The binder covers a patch of a DUF1993 domain-containing protein where a short helix runs into a loop, beside the end of another helix from much later in the chain. This surface mixes nonpolar side chains, charges of both signs and backbone groups able to form hydrogen bonds.

The target sequence: MTLSMYQASVPVFVRALENLTAVLKKGHAHAQAKGVDDAVLLQTRLIPDMLPLVKQVQIACDMACRGTARLAGVEPASFEDNEVTFEQIYDRIGRAVTYVKGFGAEQIDGSETRAIHLKMRSGELDYEGRAYLLEFVLPNVFFHCTTAYNILREAGTEIGKQDFIGRH

The starting design, a minibinder of 64 residues: MTLFERIIAAYFAMTLEERVLFIETLEEIAPPELRRDPRILAVVYVEYQKRLRELMRRTGLPPR

In silico complex, binder last:
């Protein structure tokens, strides 16, 4: 049995986003114990020119949702970027997970050679589905999830790699 | 230490609330493409210090 496009995408994204929620909950609890407002932690950046925690989470969610939809040949849903509390962030991740889970293997499998055209502020990119998933979507999802993890850890949250990877 | 390294060291010495004020100042003064420029960051740091002193004055906390 070979790894399918579905197996390499939907369940991987869902696990990454659920693990992200778990580390965010630990970071939120730590901030509450220290009397740090949600808005302060959510606007925290690892380095001044990097995006804040809230944007790292929003982009991780968006990449998983848009990546899945484009592999399926469907126009991606759009989510507003308006979260200012951790409860709102948990709701956004939940909506992203629900959206991604709405795609089945019958929609995703066979997308290896699907032409995918991206319009971005920096220009336009063309991919086939395999390269899109492996070279663009997966690296971006994990980049932003890891950056969120690192912001939380640098801010004092007691988390390690096991929390990021998610084990029983 | 280079100018960039000094500013990053100062950033890590800030509280999370101070970092938020610094970032707000950075975003007000510098467009995205200049936010890595150490000279711009130095200008932002000076303005941030002014704003921090003003904030501490309004809240009644003495500067340190």
């Amino acid at each position: 049995m070979t790894l399918s496009m579905y197996q390499a995408s939907v369940p991987v994204f869902v696990r990454a986003l659920e693990n992200l929620t778990a580390v965010l909950k630990k970071g939120h609890a730590h901030a509450q114990a220290k009397g740090v407002d949600d808005a302060v932690l959510l606007q925290t950046r690892l380095i001044p020119d990097m995006l804040p925690l809230v944007k790292q989470v929003q982009i991780a969610c968006d990449m998983a949702c848009r990546g899945t939809a484009r592999l399926a040949g469907v126009e991606p849903a759009s989510f507003e970027d308006n979260e200012v509390t951790f409860e709102q962030i948990y709701d956004r991740i939940g909506r992203a997970v629900t959206y991604v889970k709405g795609f089945g293997a019958e929609q995703i499998d066979g997308s290896e050679t699907r032409a995918i055209h991206l319009k971005m502020r920096s220009g336009e990119l063309d991919y086939e589905g395999r390269a899109y998933l492996l070279e663009f979507v997966l690296p971006n999802v994990f980049f932003h999830c890891t950056t969120a993890y690192n912001i939380l850890r640098e801010a004092g949250t007691e988390i390690g790699k096991q929390d990021f990877i998610g084990r029983h | 230490m280079t100018l960039f390294e000094r500013i990053i060291a100062a950033y890590f010495a800030m509280t999370l609330e101070e970092r938020v004020l610094f970032i707000e100042t950075l975003e007000e003064i510098a467009p995205p493409e200049l936010r890595r420029d150490p000279r711009i960051l130095a200008v932002v740091y000076v303005e941030y210090q002014k704003r921090l002193r003003e904030l501490m004055r309004r809240t009644g906390l003495p500067p340190r």

All the structures and binding effects described here are predicted by computation, and none has been measured. Each trial mutates the parent, meaning the best design so far, and is compared with it. The starting design is the first parent, and mutations are always in the binder.

Trial 1. What happens on changing tyrosine 11 to phenylalanine in the first helix and isoleucine 23 to valine in the second?

Result: The variant comes out behind in the prediction, so the starting design stays. One mutation removes a hydroxyl and the other shortens a nonpolar side chain. Neither design can be placed reliably on the target, so there are no contacts to explain the difference.

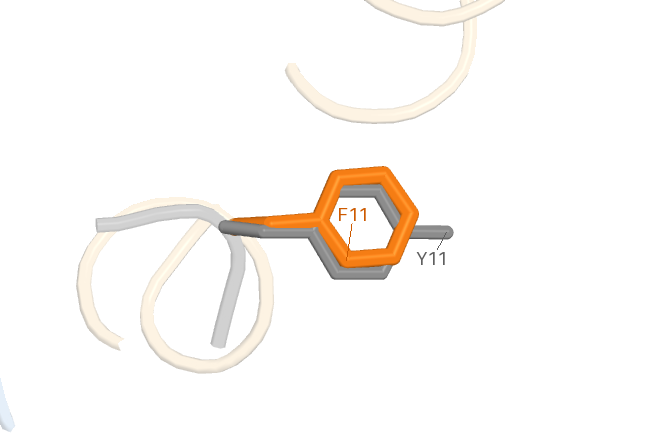
Tyrosine 11 to phenylalanine, with the old binder laid onto the new pose, the old side chain gray and the new one orange; target residues, blue in close-ups, are too distant to appear here. The close-ups each come from a single predicted structure, whose polar contacts are dashed; the text counts only contacts that most of the models share.

Trial 2. How does the design respond to mutating phenylalanine 12 to histidine, in the first helix?

Result: It is predicted to bind far better and becomes the parent. The binder now has a well-defined position, in which its His12 forms a hydrogen bond to the backbone of target Leu46. A phenylalanine ring has no nitrogen with which to make that bond, so histidine plausibly helps by fixing the helix against the target loop.

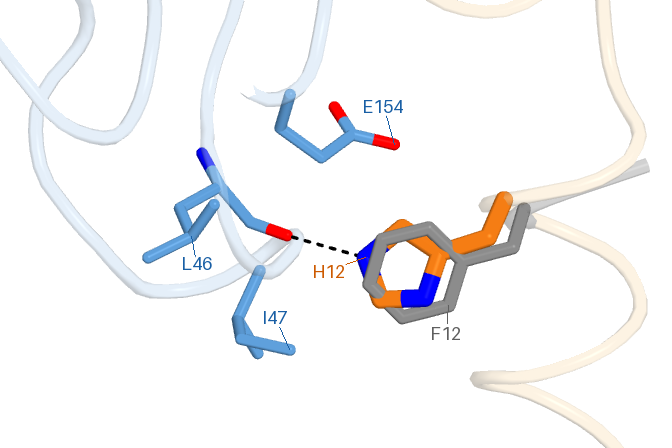
Phenylalanine 12 to histidine, with target Leu46, Ile47 and Glu154.

Trial 3. What follows from changing isoleucine 8 to glutamate, one helical turn before His12?

Result: The mutation is expected to reduce affinity greatly and is dropped. In the parent, Ile8 rests against target Ile47 and Pro48, whereas the variant has no dependable placement. Pressing a carboxylate against these nonpolar side chains would probably strip it of water without offering a partner in return.

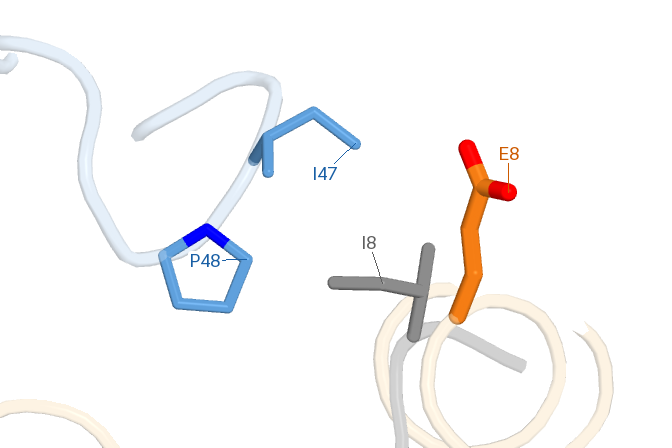
Isoleucine 8 to glutamate, with target Ile47 and Pro48.

Trial 4. What about tyrosine 11 to isoleucine, together with arginine 19 to glutamate in the second helix?

Result: The pair falls far behind in the prediction, and the parent stands. Binder Tyr11 lies against target Arg45, Ile47 and Pro48 and hydrogen bonds to the Arg45 backbone, while binder Arg19 forms a salt bridge with target Glu154. The variant cannot be positioned with confidence. Isoleucine lacks tyrosine's reach and hydroxyl, and glutamate could repel Glu154, so either mutation may be responsible.

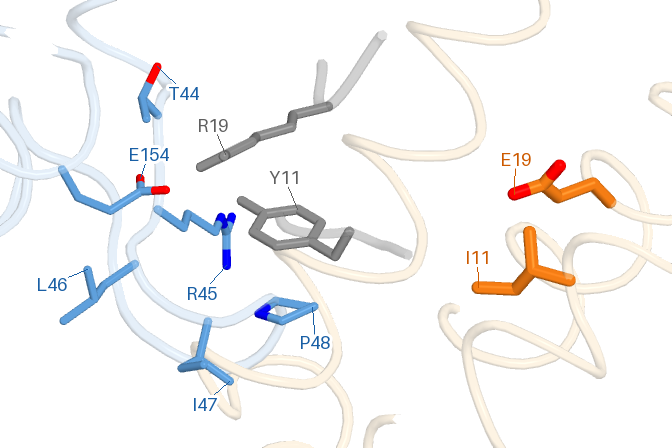
Tyrosine 11 to isoleucine and arginine 19 to glutamate, laid onto the parent's pose, with target Arg45, Ile47, Pro48 and Glu154 among the residues drawn.

Trial 5. How does tyrosine 11 to glutamine fare alongside glutamate 27 to aspartate in the second helix?

Result: Predicted binding is much worse, and neither mutation is kept. The parent's Glu27 makes a salt bridge with target Arg45, a residue that binder Tyr11 also touches. No reliable binding arrangement emerges for the variant. Aspartate keeps the charge but may be too short, and glutamine can hydrogen bond but has no ring to lay on the loop. The two effects cannot be separated.

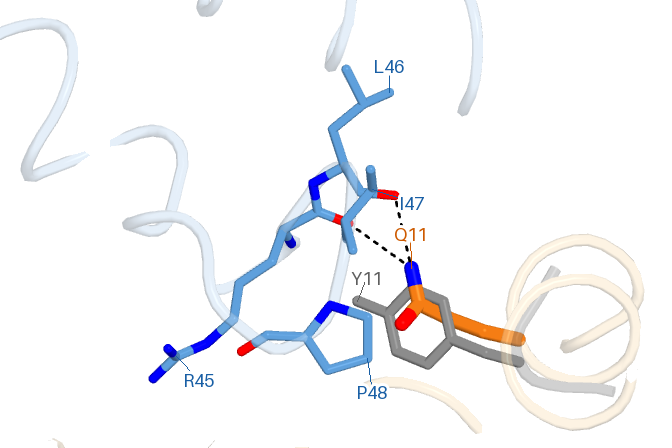
Tyrosine 11 to glutamine, with target Arg45, Leu46, Ile47 and Pro48.

Trial 6. What is the effect of tyrosine 11 to phenylalanine combined with arginine 19 to histidine?

Result: A large loss of affinity is expected, so the parent is retained. The variant's position on the target is uncertain. Phenylalanine preserves the ring but lacks the hydroxyl for bonding to the backbone of target Arg45. Histidine, shorter than arginine and mostly neutral, is an unlikely salt bridge partner for target Glu154. Either loss could matter.

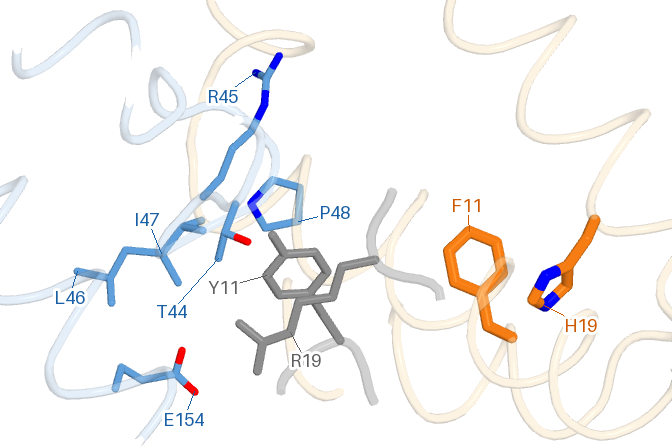
Tyrosine 11 to phenylalanine and arginine 19 to histidine, laid onto the parent's pose, with target Thr44 through Pro48 and Glu154.

Trial 7. What does mutating leucine 26 to proline do in the second helix?

Result: This variant is predicted to bind far worse and is set aside. Binder Leu26 contacts target Pro48 in the parent, but with proline the binder finds no settled position. Proline lacks the backbone amide hydrogen that a helix uses, so it probably distorts the helix as well as removing a nonpolar contact.

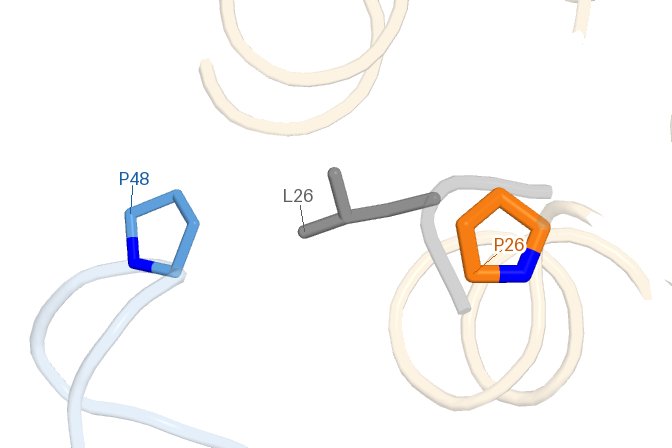
Leucine 26 to proline, with target Pro48.

Trial 8. What if the first helix carries both isoleucine 8 to valine and histidine 12 to serine?

Result: The design comes out far behind in the prediction and is not carried forward. Its placement becomes unreliable. Both side chains shrink, so valine may cover target Ile47 and Pro48 less fully, and serine may fall short of the target Leu46 backbone that histidine reaches. How much each contributes is unknown.

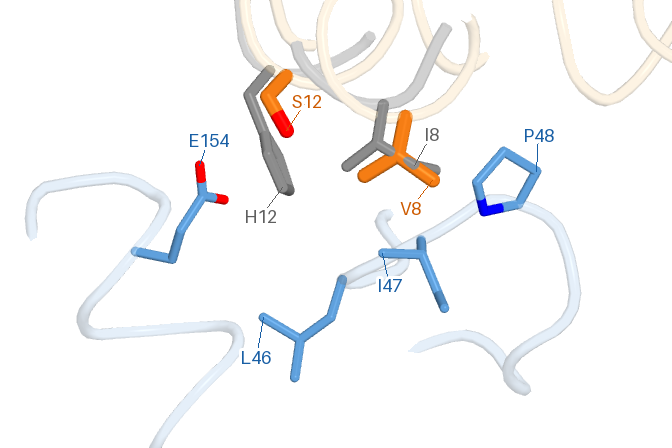
Isoleucine 8 to valine and histidine 12 to serine, with target Leu46, Ile47, Pro48 and Glu154.

Trial 9. How does isoleucine 8 to valine do when paired with isoleucine 23 to tyrosine?

Result: Together they are expected to reduce affinity sharply, and both are dropped. The parent's Ile23 sits against target Arg45 and Pro48, and its Ile8 against Ile47 and Pro48. The variant has no trustworthy pose. A bulky tyrosine might crowd the loop, although the valine, present in the previous trial too, could also account for the loss.

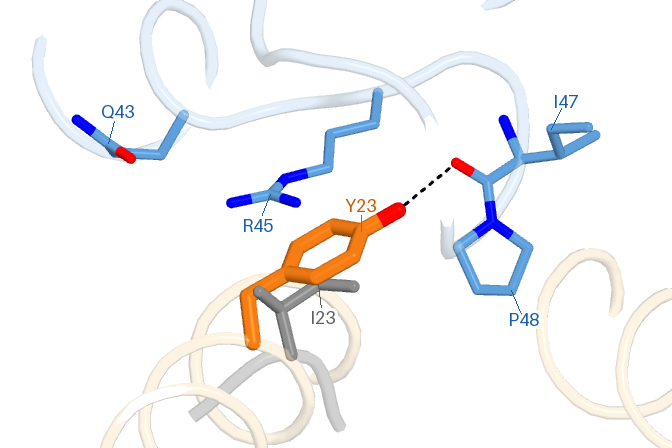
Isoleucine 23 to tyrosine, with target Gln43, Arg45, Ile47 and Pro48.

Trial 10. What comes of changing leucine 16 to methionine, near the start of the second helix?

Result: Binding is predicted to be far worse, so leucine stays. Binder Leu16 nestles against Ala155 in a target helix, and with methionine the complex is no longer well defined. Both side chains are nonpolar and similar in size, which suggests that leucine's branched shape suits this spot better than a longer, more flexible chain. The contact alone does not explain so large an effect.

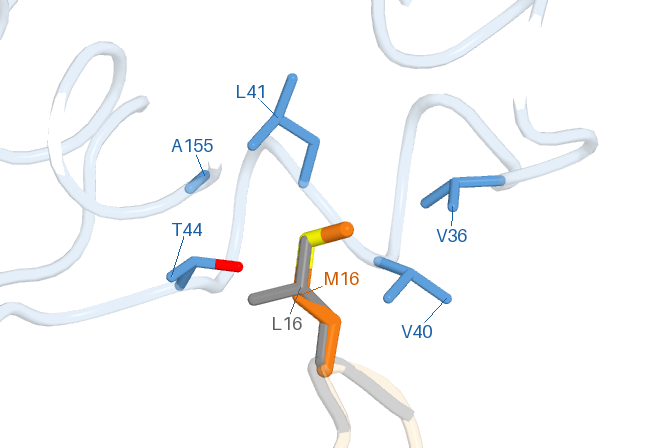
Leucine 16 to methionine, with target Val36, Val40, Leu41, Thr44 and Ala155.

Trial 11. Where does isoleucine 8 to methionine stand relative to the parent?

Result: It comes out behind in the prediction and is not adopted. Binder Met8 still meets target Ile47 and Pro48, but binder Tyr11 loses its packing against target Arg45. Methionine seems to supply the nonpolar surface that glutamate does not, while its different shape may disturb a neighbor.

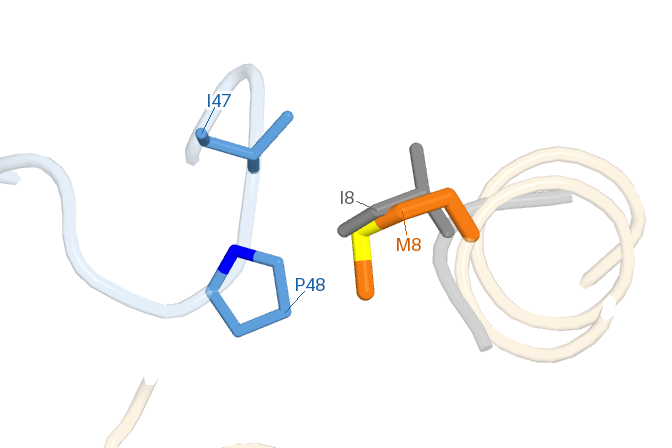
Isoleucine 8 to methionine, with target Ile47 and Pro48.

Trial 12. How does the second helix take the mutation of phenylalanine 22 to leucine?

Result: Lower affinity is expected, and the parent remains. Binder Phe22 touches target Pro48, whereas Leu22 has no lasting contact. Elsewhere, binder Ile8, Tyr11 and Leu26 lose their packing against target Ile47, Arg45 and Pro48 respectively, while binder His12 gains contact with target Glu154 and binder Val20 with target Gln43. The large ring may help seat the binder on the loop, and the new contacts apparently do not compensate.

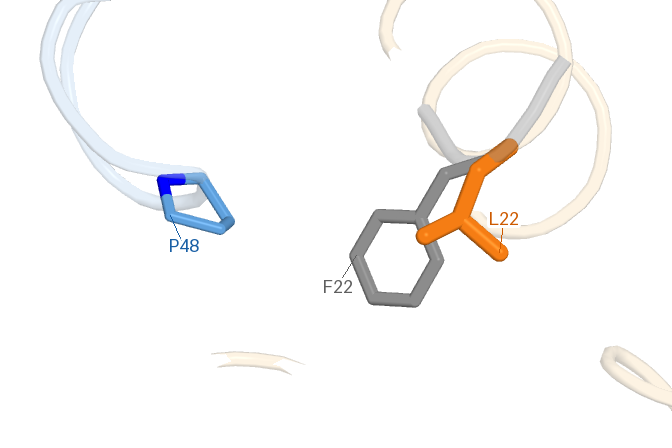
Phenylalanine 22 to leucine, with target Pro48.

Trial 13. What happens with leucine 16 to valine plus arginine 36 to tyrosine, the latter in a binder loop?

Result: The variant trails far behind in the prediction and is discarded. In the parent, Arg36 lies against target Asp49 and forms a salt bridge with it, while Leu16 meets target Ala155. The variant cannot be reliably placed. Tyrosine has no positive charge and valine has less reach than leucine, and either could be the cause.

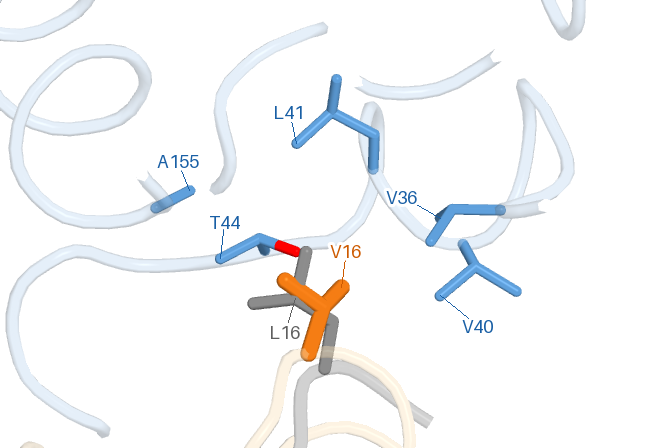
Leucine 16 to valine, with target Val36, Val40, Leu41, Thr44 and Ala155.

Trial 14. What is the outcome of leucine 16 to aspartate with phenylalanine 22 to tyrosine?

Result: This pair is predicted to bind much worse, leaving the parent in place. The parent's contacts at these positions, with target Ala155 and Pro48, are nonpolar, and the variant has no clear binding arrangement. Burying a charge at the first site or a hydroxyl at the second could be costly, but neither is tested alone.

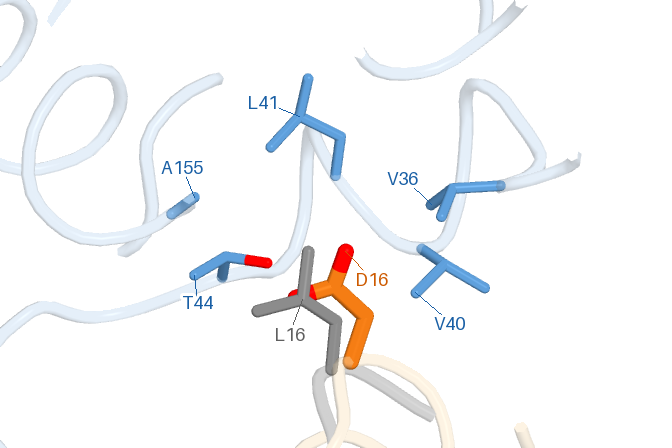
Leucine 16 to aspartate, laid onto the parent's pose, with target Val36, Val40, Leu41, Thr44 and Ala155.

Trial 15. What does a charge reversal in the third helix, arginine 39 to glutamate, bring?

Result: Predicted binding is about the same, and the parent is kept. Neither side chain makes a sustained contact with the target, which probably explains why the sign of the charge matters so little here.

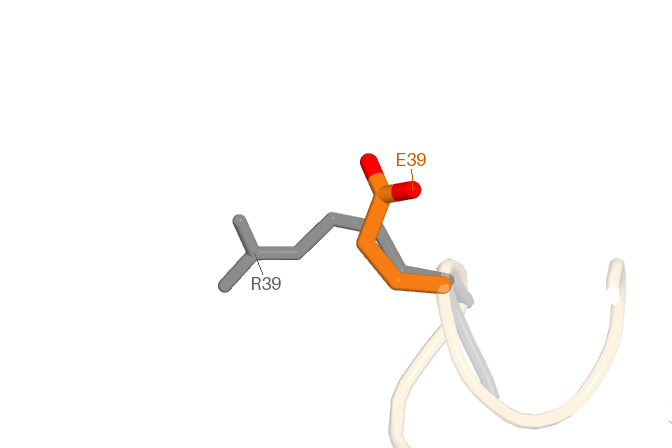
Arginine 39 to glutamate, with no target residue near enough to draw.

Trial 16. How does the design fare on changing leucine 34 to glutamate in a binder loop?

Result: It comes out roughly level in the prediction, and the mutation is not taken up. Neither leucine nor glutamate engages the target steadily at this position. Compared with glutamate at position 8, this suggests that the cost of a new charge depends on what it faces.

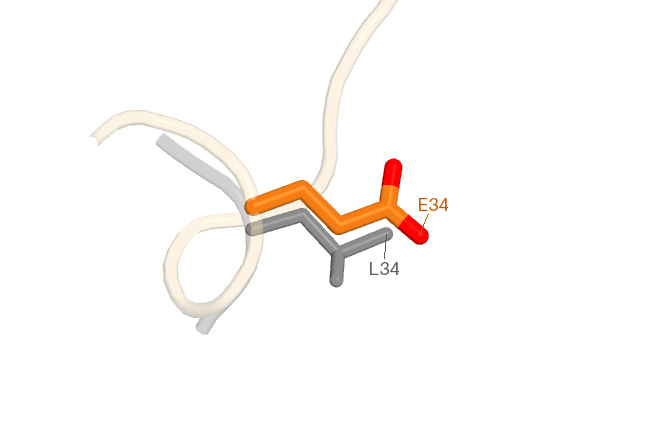
Leucine 34 to glutamate, with no target residue close enough to appear.

Trial 17. What follows from phenylalanine 4 to tyrosine in the first helix, together with isoleucine 23 to valine?

Result: The pair is expected to enhance affinity, and this variant becomes the parent. Binder Phe4 has no stable target contact, whereas Tyr4 just grazes target Ile47. Binder Val23 keeps isoleucine's contacts with target Arg45 and Pro48. These small differences do not clearly explain the gain, and neither mutation can be credited alone. Val23 also appears in trial 1, but with a different partner mutation and a different parent.

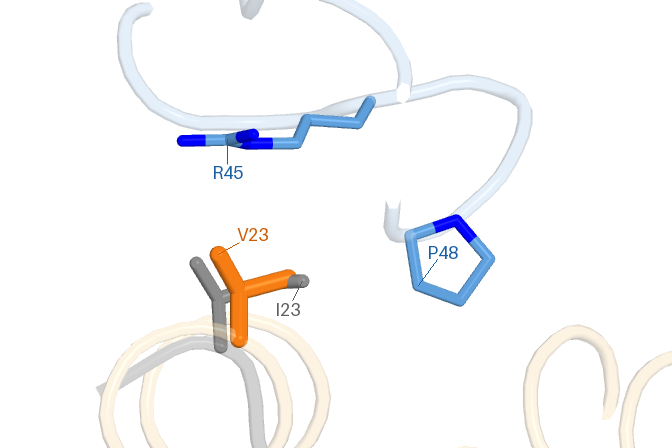
Isoleucine 23 to valine, with target Arg45 and Pro48.

Trial 18. On this new parent, what is the effect of phenylalanine 22 to isoleucine?

Result: The variant is predicted to bind worse, so phenylalanine stays. Binder Ile22 does not maintain the ring's contact with target Pro48, and binder Ile8 loses touch with that proline too. As with leucine, a smaller aliphatic side chain seems unable to span the distance to the loop.

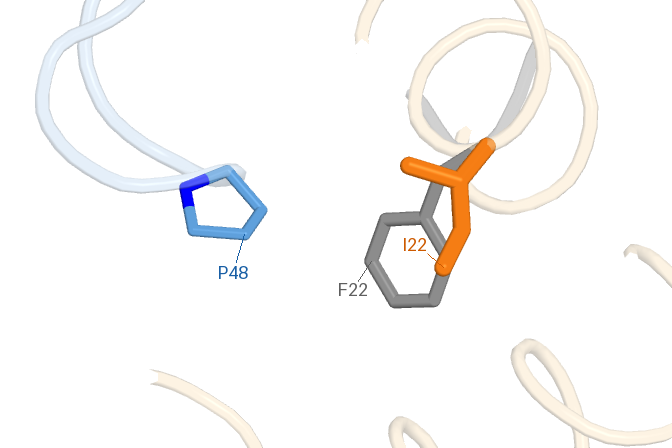
Phenylalanine 22 to isoleucine, with target Pro48.

The best design overall comes from trial 17 and carries phenylalanine 4 to tyrosine, phenylalanine 12 to histidine and isoleucine 23 to valine. It is predicted to bind far better than the starting design, with a confidently modelled interface.

Its sequence: MTLYERIIAAYHAMTLEERVLFVETLEEIAPPELRRDPRILAVVYVEYQKRLRELMRRTGLPPR

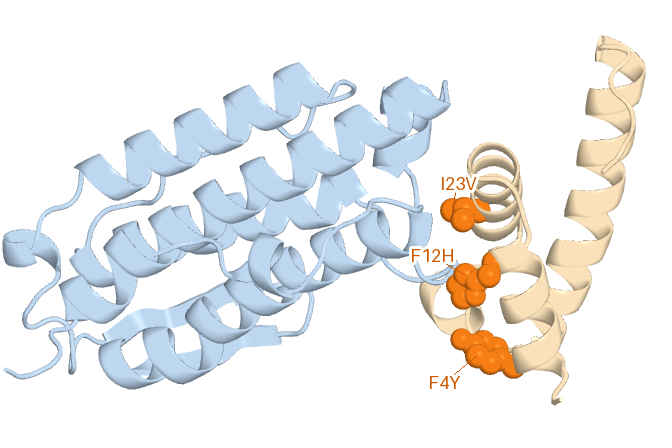
The whole final complex, with the target pale blue, the binder pale orange and the side chains that differ from the start shown as orange spheres.

The predictions favor a binder that fits nonpolar side chains around target Ile47 and Pro48: isoleucine at binder position 8, phenylalanine at 22, leucine at 26 and a compact branched residue at 23, where valine does best in company with Tyr4. They also favor rings that can hydrogen bond to the target loop's backbone. Binder His12, bonded to target Leu46, gives the clearest single gain, and binder Tyr11 bonds to target Arg45, although it is never mutated alone.

Around that center, the preferred design sets its Leu16 against target Ala155 and its Glu17 and Val20, both untested, against target Val40. Binder Arg19, Glu27 and Arg36 offer opposite charges to target Glu154, Arg45 and Asp49 respectively, though the evidence for these salt bridges comes only from paired mutations.

The changes to avoid, by these predictions, are a negative charge at binder position 8, proline at 26 and a smaller aliphatic residue at 22. Even methionine at 8 or 16 is disfavored, so shape appears to matter as well as nonpolar character. Binder positions 34 and 39, which have no steady hold on the target, each accept glutamate with little predicted effect.